The target is a phage tail protein from Actinomycetota, or possibly one domain of it.

Target sequence: MSDYRALGTDTIQPILTFRFSVALDGIGEFEATEVSGLGYEIEMIEDEIVGPSGSASLRKMPGHLDYDEIEITRPLSSDTTLWDWMKRLAVDGEDVNGVRSNGTIVLYDSAANPVAEWKFERSWPISYSVADLDISDASVVTETIKLTHEYLERTT

Starting binder sequence: GLYPELLIGGRSFVLETANDDAEEYLRRARRQARRLPPRRRRLAERAIEVFGPRAREFADALRRAS

Computed backbone of the complex, before any changes:
Amino acid sequence: MSDYRALGTDTIQPILTFRFSVALDGIGEFEATEVSGLGYEIEMIEDEIVGPSGSASLRKMPGHLDYDEIEITRPLSSDTTLWDWMKRLAVDGEDVNGVRSNGTIVLYDSAANPVAEWKFERSWPISYSVADLDISDASVVTETIKLTHEYLERTT
Amino acid sequence: GLYPELLIGGRSFVLETANDDAEEYLRRARRQARRLPPRRRRLAERAIEVFGPRAREFADALRRAS
């Protein structure tokens, strides 16, 4: 796991354990301490059909996938990759279709072995935040980006 | 709808409209930071300093879009 210096901290730097790697096509690659929202639900829809006798009935069918938004948190550093991505939409006014990114997230165990991989598609940031969090015996400043997307697959 | 957010001591600070003043937003965040214990306060103040240029840039963009 990488030793990572958080911006704005005192001269004593905590050792942070990164559990995730994140790759975002055309945006960047980085490590994260927390990822959530790697999931989805299938909506149920109902459809009316008319049987041979003319009577109506309801048929239950799968509808849209309802993907959770992905949240990615890492210590704030001099790496502005996530802010730059958010800025393209929020400040520079770029069209969302031009900033969408396909991504890959890998989870590692404590021995730095990959244990799970997810791929997602056409993501773009819907929120960006900076927070002063108290982790263990040290406080760190973190940044969190929340992504919406259109496809999620666990590949391992 | 893309609103950068600053969380200081659990309190949220967000610019939402073209009328919001980035300097007042940052002053409110500094007041919240001063309520924290000294170690946490120093980190919160540094986060505000890092986030400040981003908040100002966003506020300028909101005014241009309005």
């Amino acid at each position: 796991m990488s030793d990572y210096r958080a911006l704005g901290t005192d001269t004593i730097q905590p050792i942070l354990t990164f559990r995730f790697s994140v790759a975002l096509d055309g945006i960047g690659e980085f490590e994260a301490t927390e990822v959530s929202g790697l999931g989805y639900e299938i909506e149920m829809i109902e459809d009316e059909i008319v049987g041979p006798s003319g009577s109506a009935s309801l048929r239950k069918m799968p509808g849209h996938l309802d993907y959770d938004e992905i949240e990615i948190t890492r210590p704030l550093s001099s790496d502005t990759t996530l802010w730059d991505w958010m800025k393209r939409l929020a400040v520079d006014g770029e069209d969302v279709n031009g900033v969408r990114s396909n991504g890959t997230i890998v989870l590692y165990d404590s021995a730095a072995n990959p244990v799970a991989e997810w791929k997602f598609e056409r993501s773009w940031p819907i929120s960006y935040s900076v927070a002063d969090l108290d982790i263990s015996d040290a406080s760190v400043v973190t940044e969190t980006i929340k992504l919406t997307h259109e496809y999620l697959e666990r590949t391992t | 709808g893309l609103y950068p957010e600053l969380l200081i001591g659990g309190r949220s600070f967000v610019l939402e409209t073209a009328n919001d003043d980035a300097e007042e937003y940052l002053r409110r965040a500094r007041r919240q930071a001063r309520r924290l214990p000294p170690r946490r306060r120093r980190l919160a103040e540094r986060a505000i300093e890092v986030f400040g240029p981003r908040a100002r840039e966003f506020a300028d963009a909101l005014r241009r879009a309005s």

All structures, and all judgments of whether a mutation strengthens, weakens or preserves binding, are computed rather than measured.

The first mutant changes R to Y at position 40, in the binder's second helix. The starting design, which is the first incumbent, cannot be placed reliably on the target, so R40 has no assignable contacts. The variant is predicted to lose affinity. Its placement is also uncertain, leaving the loss unexplained, and the mutation is dropped.

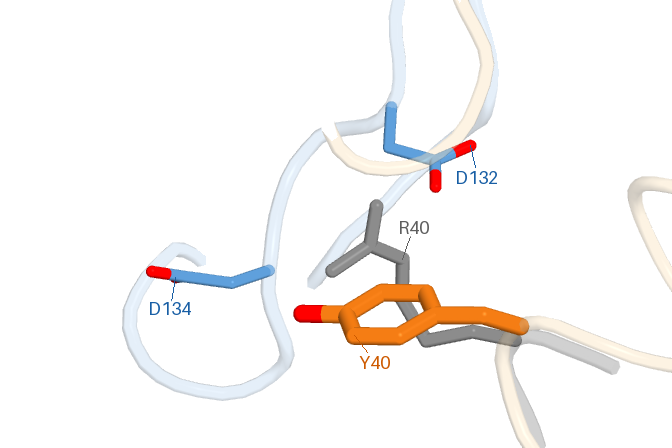
R to Y at binder position 40 near target D132 and D134, with the old binder overlaid on the new pose, the old side chain gray, the new one orange and target residues blue. Throughout, dashed lines are the polar contacts of just the one model drawn; a bond that most other predictions lack is treated as absent in the text.

The next mutant changes A to Q at position 47 in the same helix, where the alanine's partners are likewise unknown. With glutamine introduced, the computed affinity falls. No dependable binding mode emerges to show why, and the incumbent stands.

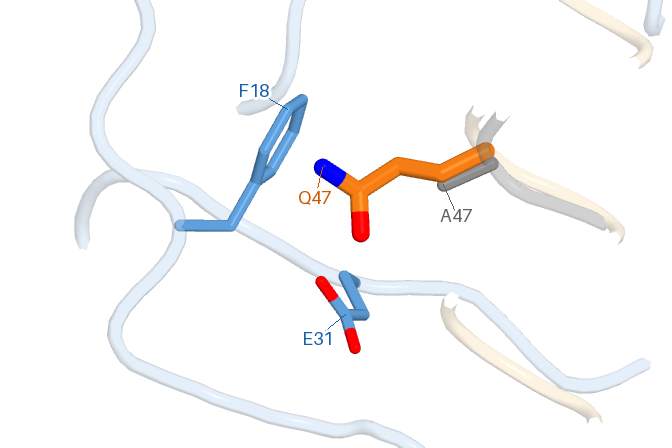
A to Q at binder position 47, with target F18 and E31 and the old binder overlaid on the new pose.

A double mutant combines L to E at position 7, in the binder's first strand, with R to Y at position 54, in its second helix. Neither original residue has defined contacts. After both mutations, the predicted affinity is lower. The complex remains unresolved, and the pair is discarded without showing which change is responsible.

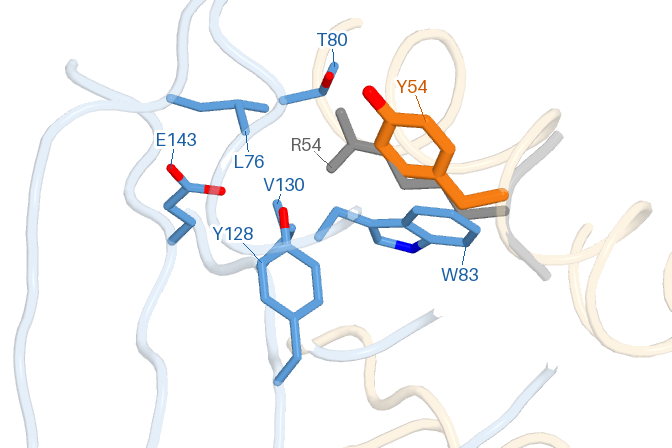
R to Y at binder position 54 in the double mutant, with target L76, T80, W83, Y128, V130 and E143.

In the first strand, I to R at position 8 replaces a residue with no established target partner. The arginine variant is expected to lose affinity and is set aside. It has no reliable pose either, but a long, charged side chain may support the strand less well than a β-branched, hydrophobic one.

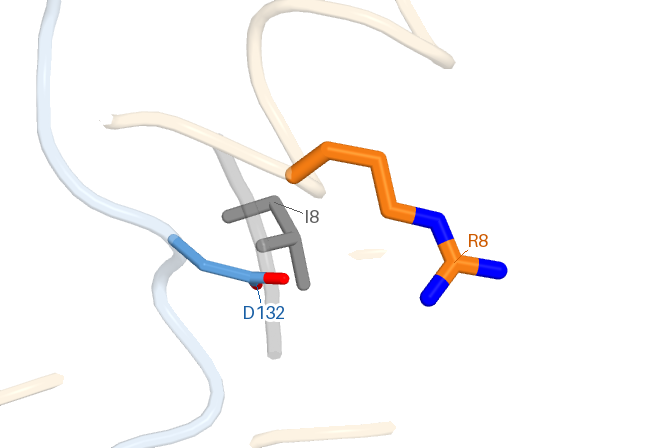
I to R at binder position 8, with target D132.

R to Y at position 54 is then tested alone, with the arginine's contacts still undefined. With this tyrosine introduced, the modelled affinity falls, and arginine stays. No trustworthy contacts explain the result, but the earlier double mutant's loss need not have come from its glutamate.

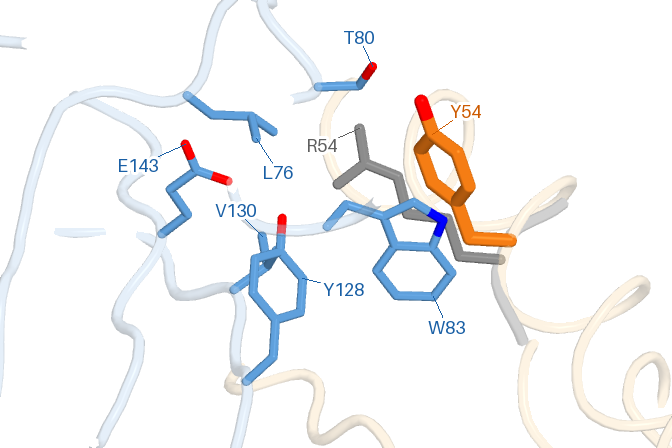
R to Y at binder position 54, with target L76, T80, W83, Y128, V130 and E143.

Another mutant of the same arginine changes R to I at position 54. After this mutation, the predicted affinity is about the same, and the incumbent is retained. The binding mode is still uncertain, although the result suggests that the positive charge is dispensable in this background.

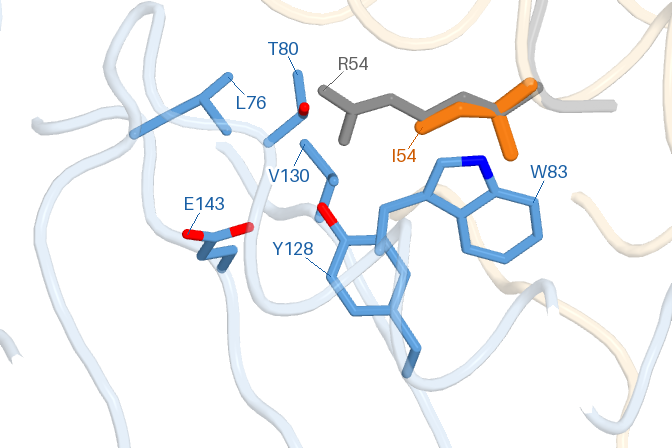
R to I at binder position 54, with target L76, T80, W83, Y128, V130 and E143.

R to W at position 54 puts a large indole at the same helical site. The variant is predicted to lose affinity and is not kept. Without a credible pose the cause is unclear, but both aromatic replacements fare worse here than arginine or isoleucine.

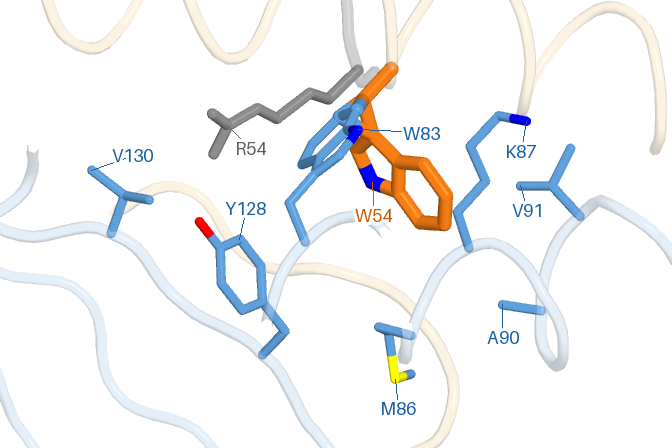
R to W at binder position 54, with target W83, M86, K87, A90, V91, Y128 and V130.

Y to F at position 3 removes a hydroxyl from a first-strand residue whose partners cannot be assigned. With phenylalanine introduced, the computed affinity falls, so tyrosine stays. The hydroxyl may make a useful polar interaction, though this mutant's placement is too uncertain to tell.

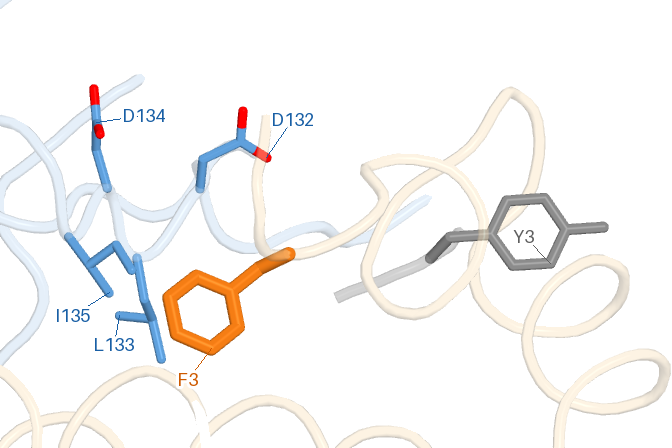
Y to F at binder position 3, with target D132, L133, D134 and I135 and the old binder overlaid on the new pose.

One residue along the strand, P to F at position 4 replaces a proline that also lacks defined contacts. After this mutation, the predicted affinity is much higher, and the mutant becomes the incumbent. The binder now adopts a well-defined pose, with its F4 resting against target W83 and Y128. Proline lacks a backbone NH and fits poorly in a β-strand, so the replacement probably both regularizes the strand and supplies a hydrophobic partner for the two target rings.

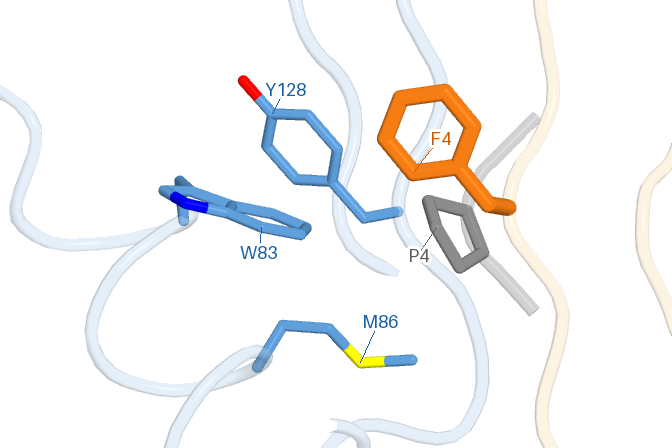
P to F at binder position 4, with target W83, M86 and Y128.

The next mutant changes G to Y at position 9, in the loop after the strand, where the glycine backbone hydrogen-bonds to target D132. The variant is expected to lose much of its affinity and is discarded. It no longer settles convincingly on the target. The loop may need a backbone conformation that favors glycine, or may lack room for a ring.

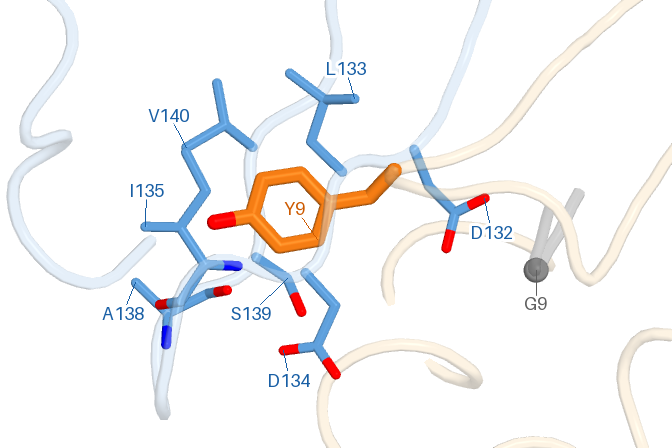
G to Y at binder position 9, overlaid on the earlier pose, with target D132 to I135 and A138 to V140.

L to T at position 7 alters a strand residue that forms backbone-to-backbone hydrogen bonds with target V130 and D132 and lies against target A131. With threonine introduced, the predicted affinity rises, and the mutation is carried forward. Binder T7 keeps all these contacts, while binder A47 gains one with target V141. Threonine's strong preference for β-structure may steady the pairing between the binder and target strands.

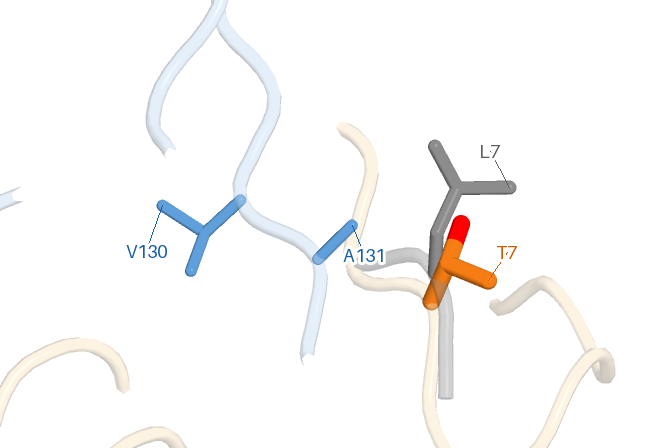
L to T at binder position 7, with target V130 and A131.

T to E at position 7 then replaces that threonine, which is paired with target V130 and D132 and touches A131. After this mutation, the computed affinity is far lower, and threonine stays. The pose becomes unreliable. Glutamate is a poorer strand former, and its charge may also be unwelcome near target D132.

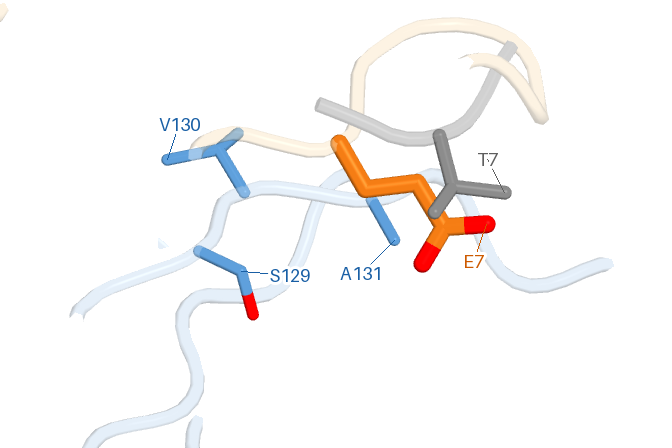
T to E at binder position 7, with target S129, V130 and A131.

In the second helix, F to K at position 51 replaces a ring that sits against target Y128 and V130. The variant is predicted to lose affinity sharply and is dropped. No dependable complex remains, plausibly because a charged amine is costly to bury against this largely nonpolar surface.

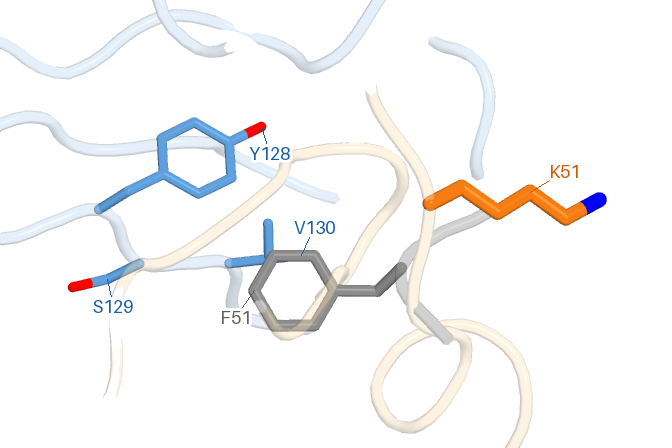
F to K at binder position 51, overlaid on the earlier pose, with target Y128, S129 and V130.

A double mutant pairs I to V at position 8 with F to M at position 51. In the incumbent, the isoleucine only grazes target D132, while the phenylalanine covers target Y128 and V130. With both mutations introduced, the modelled affinity rises, and this mutant becomes the incumbent. Each new residue keeps its predecessor's partners, so the contacts do not explain the gain. Flexible methionine or smaller valine may fit more comfortably, but neither can be credited separately.

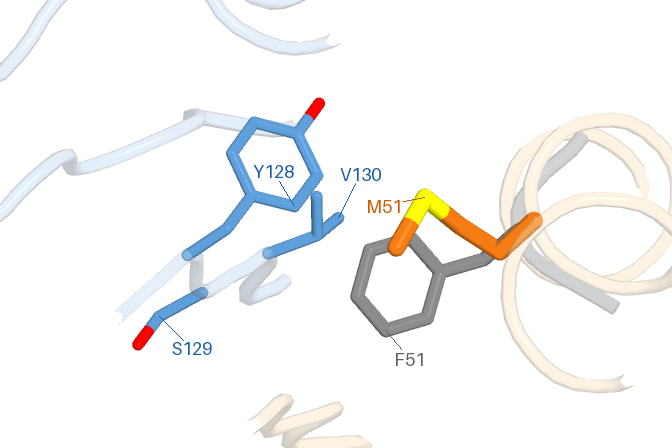
F to M at binder position 51 in the double mutant, with target Y128, S129 and V130.

V to A at position 50 shortens a helical side chain that just brushes L7 of the target. After this mutation, the predicted affinity is far lower, and valine is retained. The alanine has no persistent target contact. So marginal a contact hardly accounts for so large a loss, and valine may also help to seat the helix.

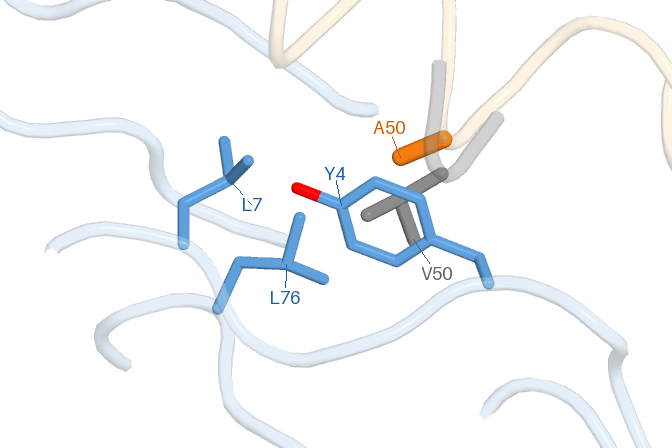
V to A at binder position 50, with target Y4, L7 and L76.

Back in the strand, V to N at position 8 replaces the valine that lightly touches target D132. The variant is expected to lose a great deal of affinity and is rejected. Its position on the target is no longer well defined. Asparagine is polar and a weak strand former, so the cause may lie in the binder's own structure more than in a lost contact.

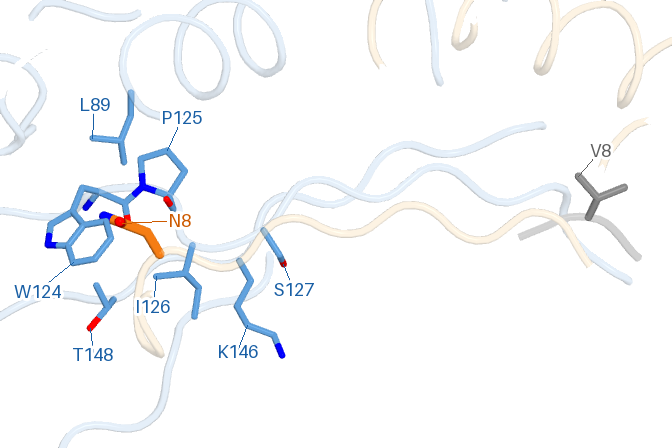
V to N at binder position 8, overlaid on the earlier pose, with target L89, W124 to S127, K146 and T148.

F to L at position 4 exchanges the ring lying against target W83 and Y128 for a smaller aliphatic group. With leucine introduced, the computed affinity rises, and the mutant becomes the incumbent. Binder L4 keeps both partners. Elsewhere, binder R46 now meets target V141 and binder M51 reaches target S129, while binder F58 leaves target M86 and binder R64 loses a hydrogen bond to the backbone of target V91. The smaller side chain may let the helix settle differently while still covering the aromatic patch.

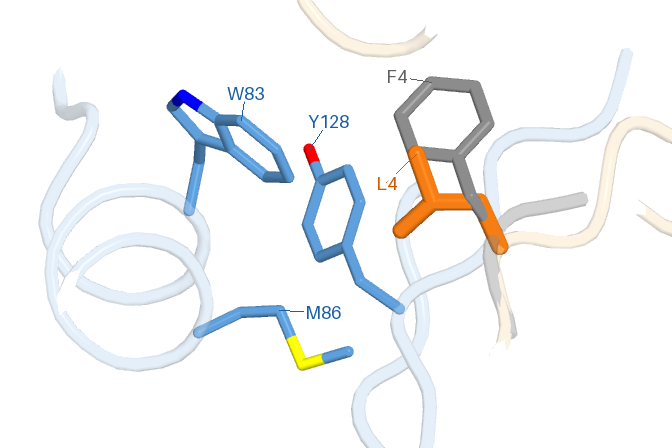
F to L at binder position 4, with target W83, M86 and Y128.

V to Y at position 8 again replaces the valine that skims target D132. After this mutation, the predicted affinity is much lower, and valine stays. The mutant cannot be placed with confidence. Tyrosine generally suits strands, so this result, together with those for arginine and asparagine, suggests that the site needs a compact aliphatic side chain.

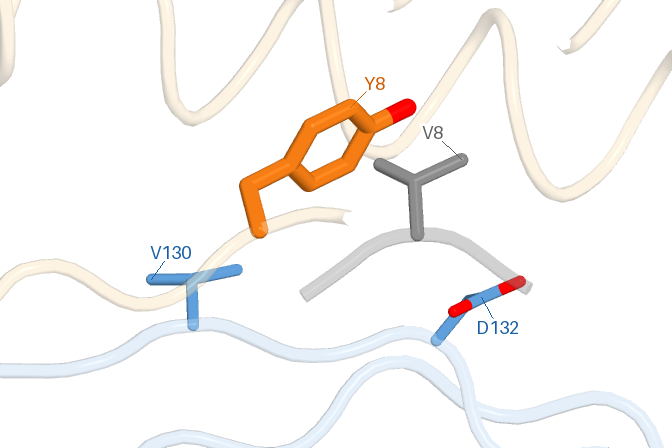
V to Y at binder position 8, overlaid on the earlier pose, with target V130 and D132.

Two loop mutations are made together, G to S at position 1 and T to D at position 17. The glycine makes only glancing contact with target I126, and the threonine has no lasting target partner. The variant is predicted to keep roughly the affinity of the incumbent and does not replace it. The serine still only grazes target I126 and the aspartate finds no steady partner, consistent with both sites being peripheral.

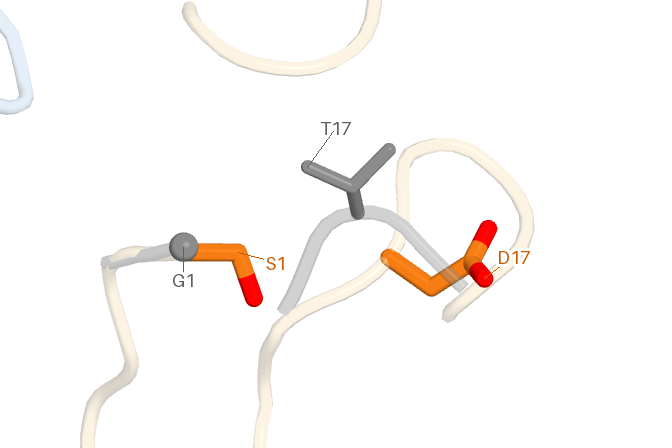
G to S at binder position 1 and T to D at position 17, with no target residue near enough to be drawn.

The best design overall differs from the start by P to L at position 4, L to T at position 7, I to V at position 8 and F to M at position 51. It is predicted to bind far better than the starting design, through a confidently modelled interface.

Final binder sequence: GLYLELTVGGRSFVLETANDDAEEYLRRARRQARRLPPRRRRLAERAIEVMGPRAREFADALRRAS

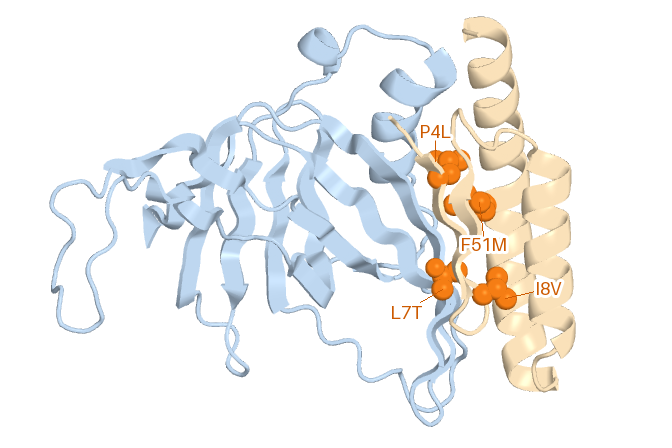
The whole final complex, with the target pale blue, the binder pale orange and the side chains that differ from the start as orange spheres.

The predictions favor a binder that pairs a regular β-strand with the target strand running from I126 to D132. Binder Y3, E5 and T7 supply the backbone hydrogen bonds, to target I126 and Y128, Y128 and V130, and V130 and D132, respectively. Position 3 favors tyrosine, which also hydrogen-bonds to target K146, although phenylalanine is compared only in the starting background. Position 4 favors a hydrophobic side chain against target W83 and Y128, with leucine ahead of phenylalanine and both far ahead of proline. The end of the strand favors β-branched residues, threonine at position 7 and valine or isoleucine at position 8, followed by glycine at position 9.

The binder's second helix supplies most of the remaining modelled interface. It favors valine over alanine at position 50, which lies against target L76 in the final complex, and a nonpolar residue such as methionine at position 51, over target Y128 to V130. Binder L43, R46 and A47 gather around target V141, binder R40 forms a salt bridge with target D134, and binder R54 lies on target W83 and hydrogen-bonds to Y128. Binder E57, F58 and A61, along with L2 near the N-terminus, cover target L89 to V91, though their preferences are untested.

The predictions argue against proline at position 4, glutamate at position 7, polar or bulky residues at position 8, tyrosine at position 9 and lysine at position 51. With less structural support, they also disfavor tyrosine at position 40, glutamine at position 47 and large aromatic residues at position 54.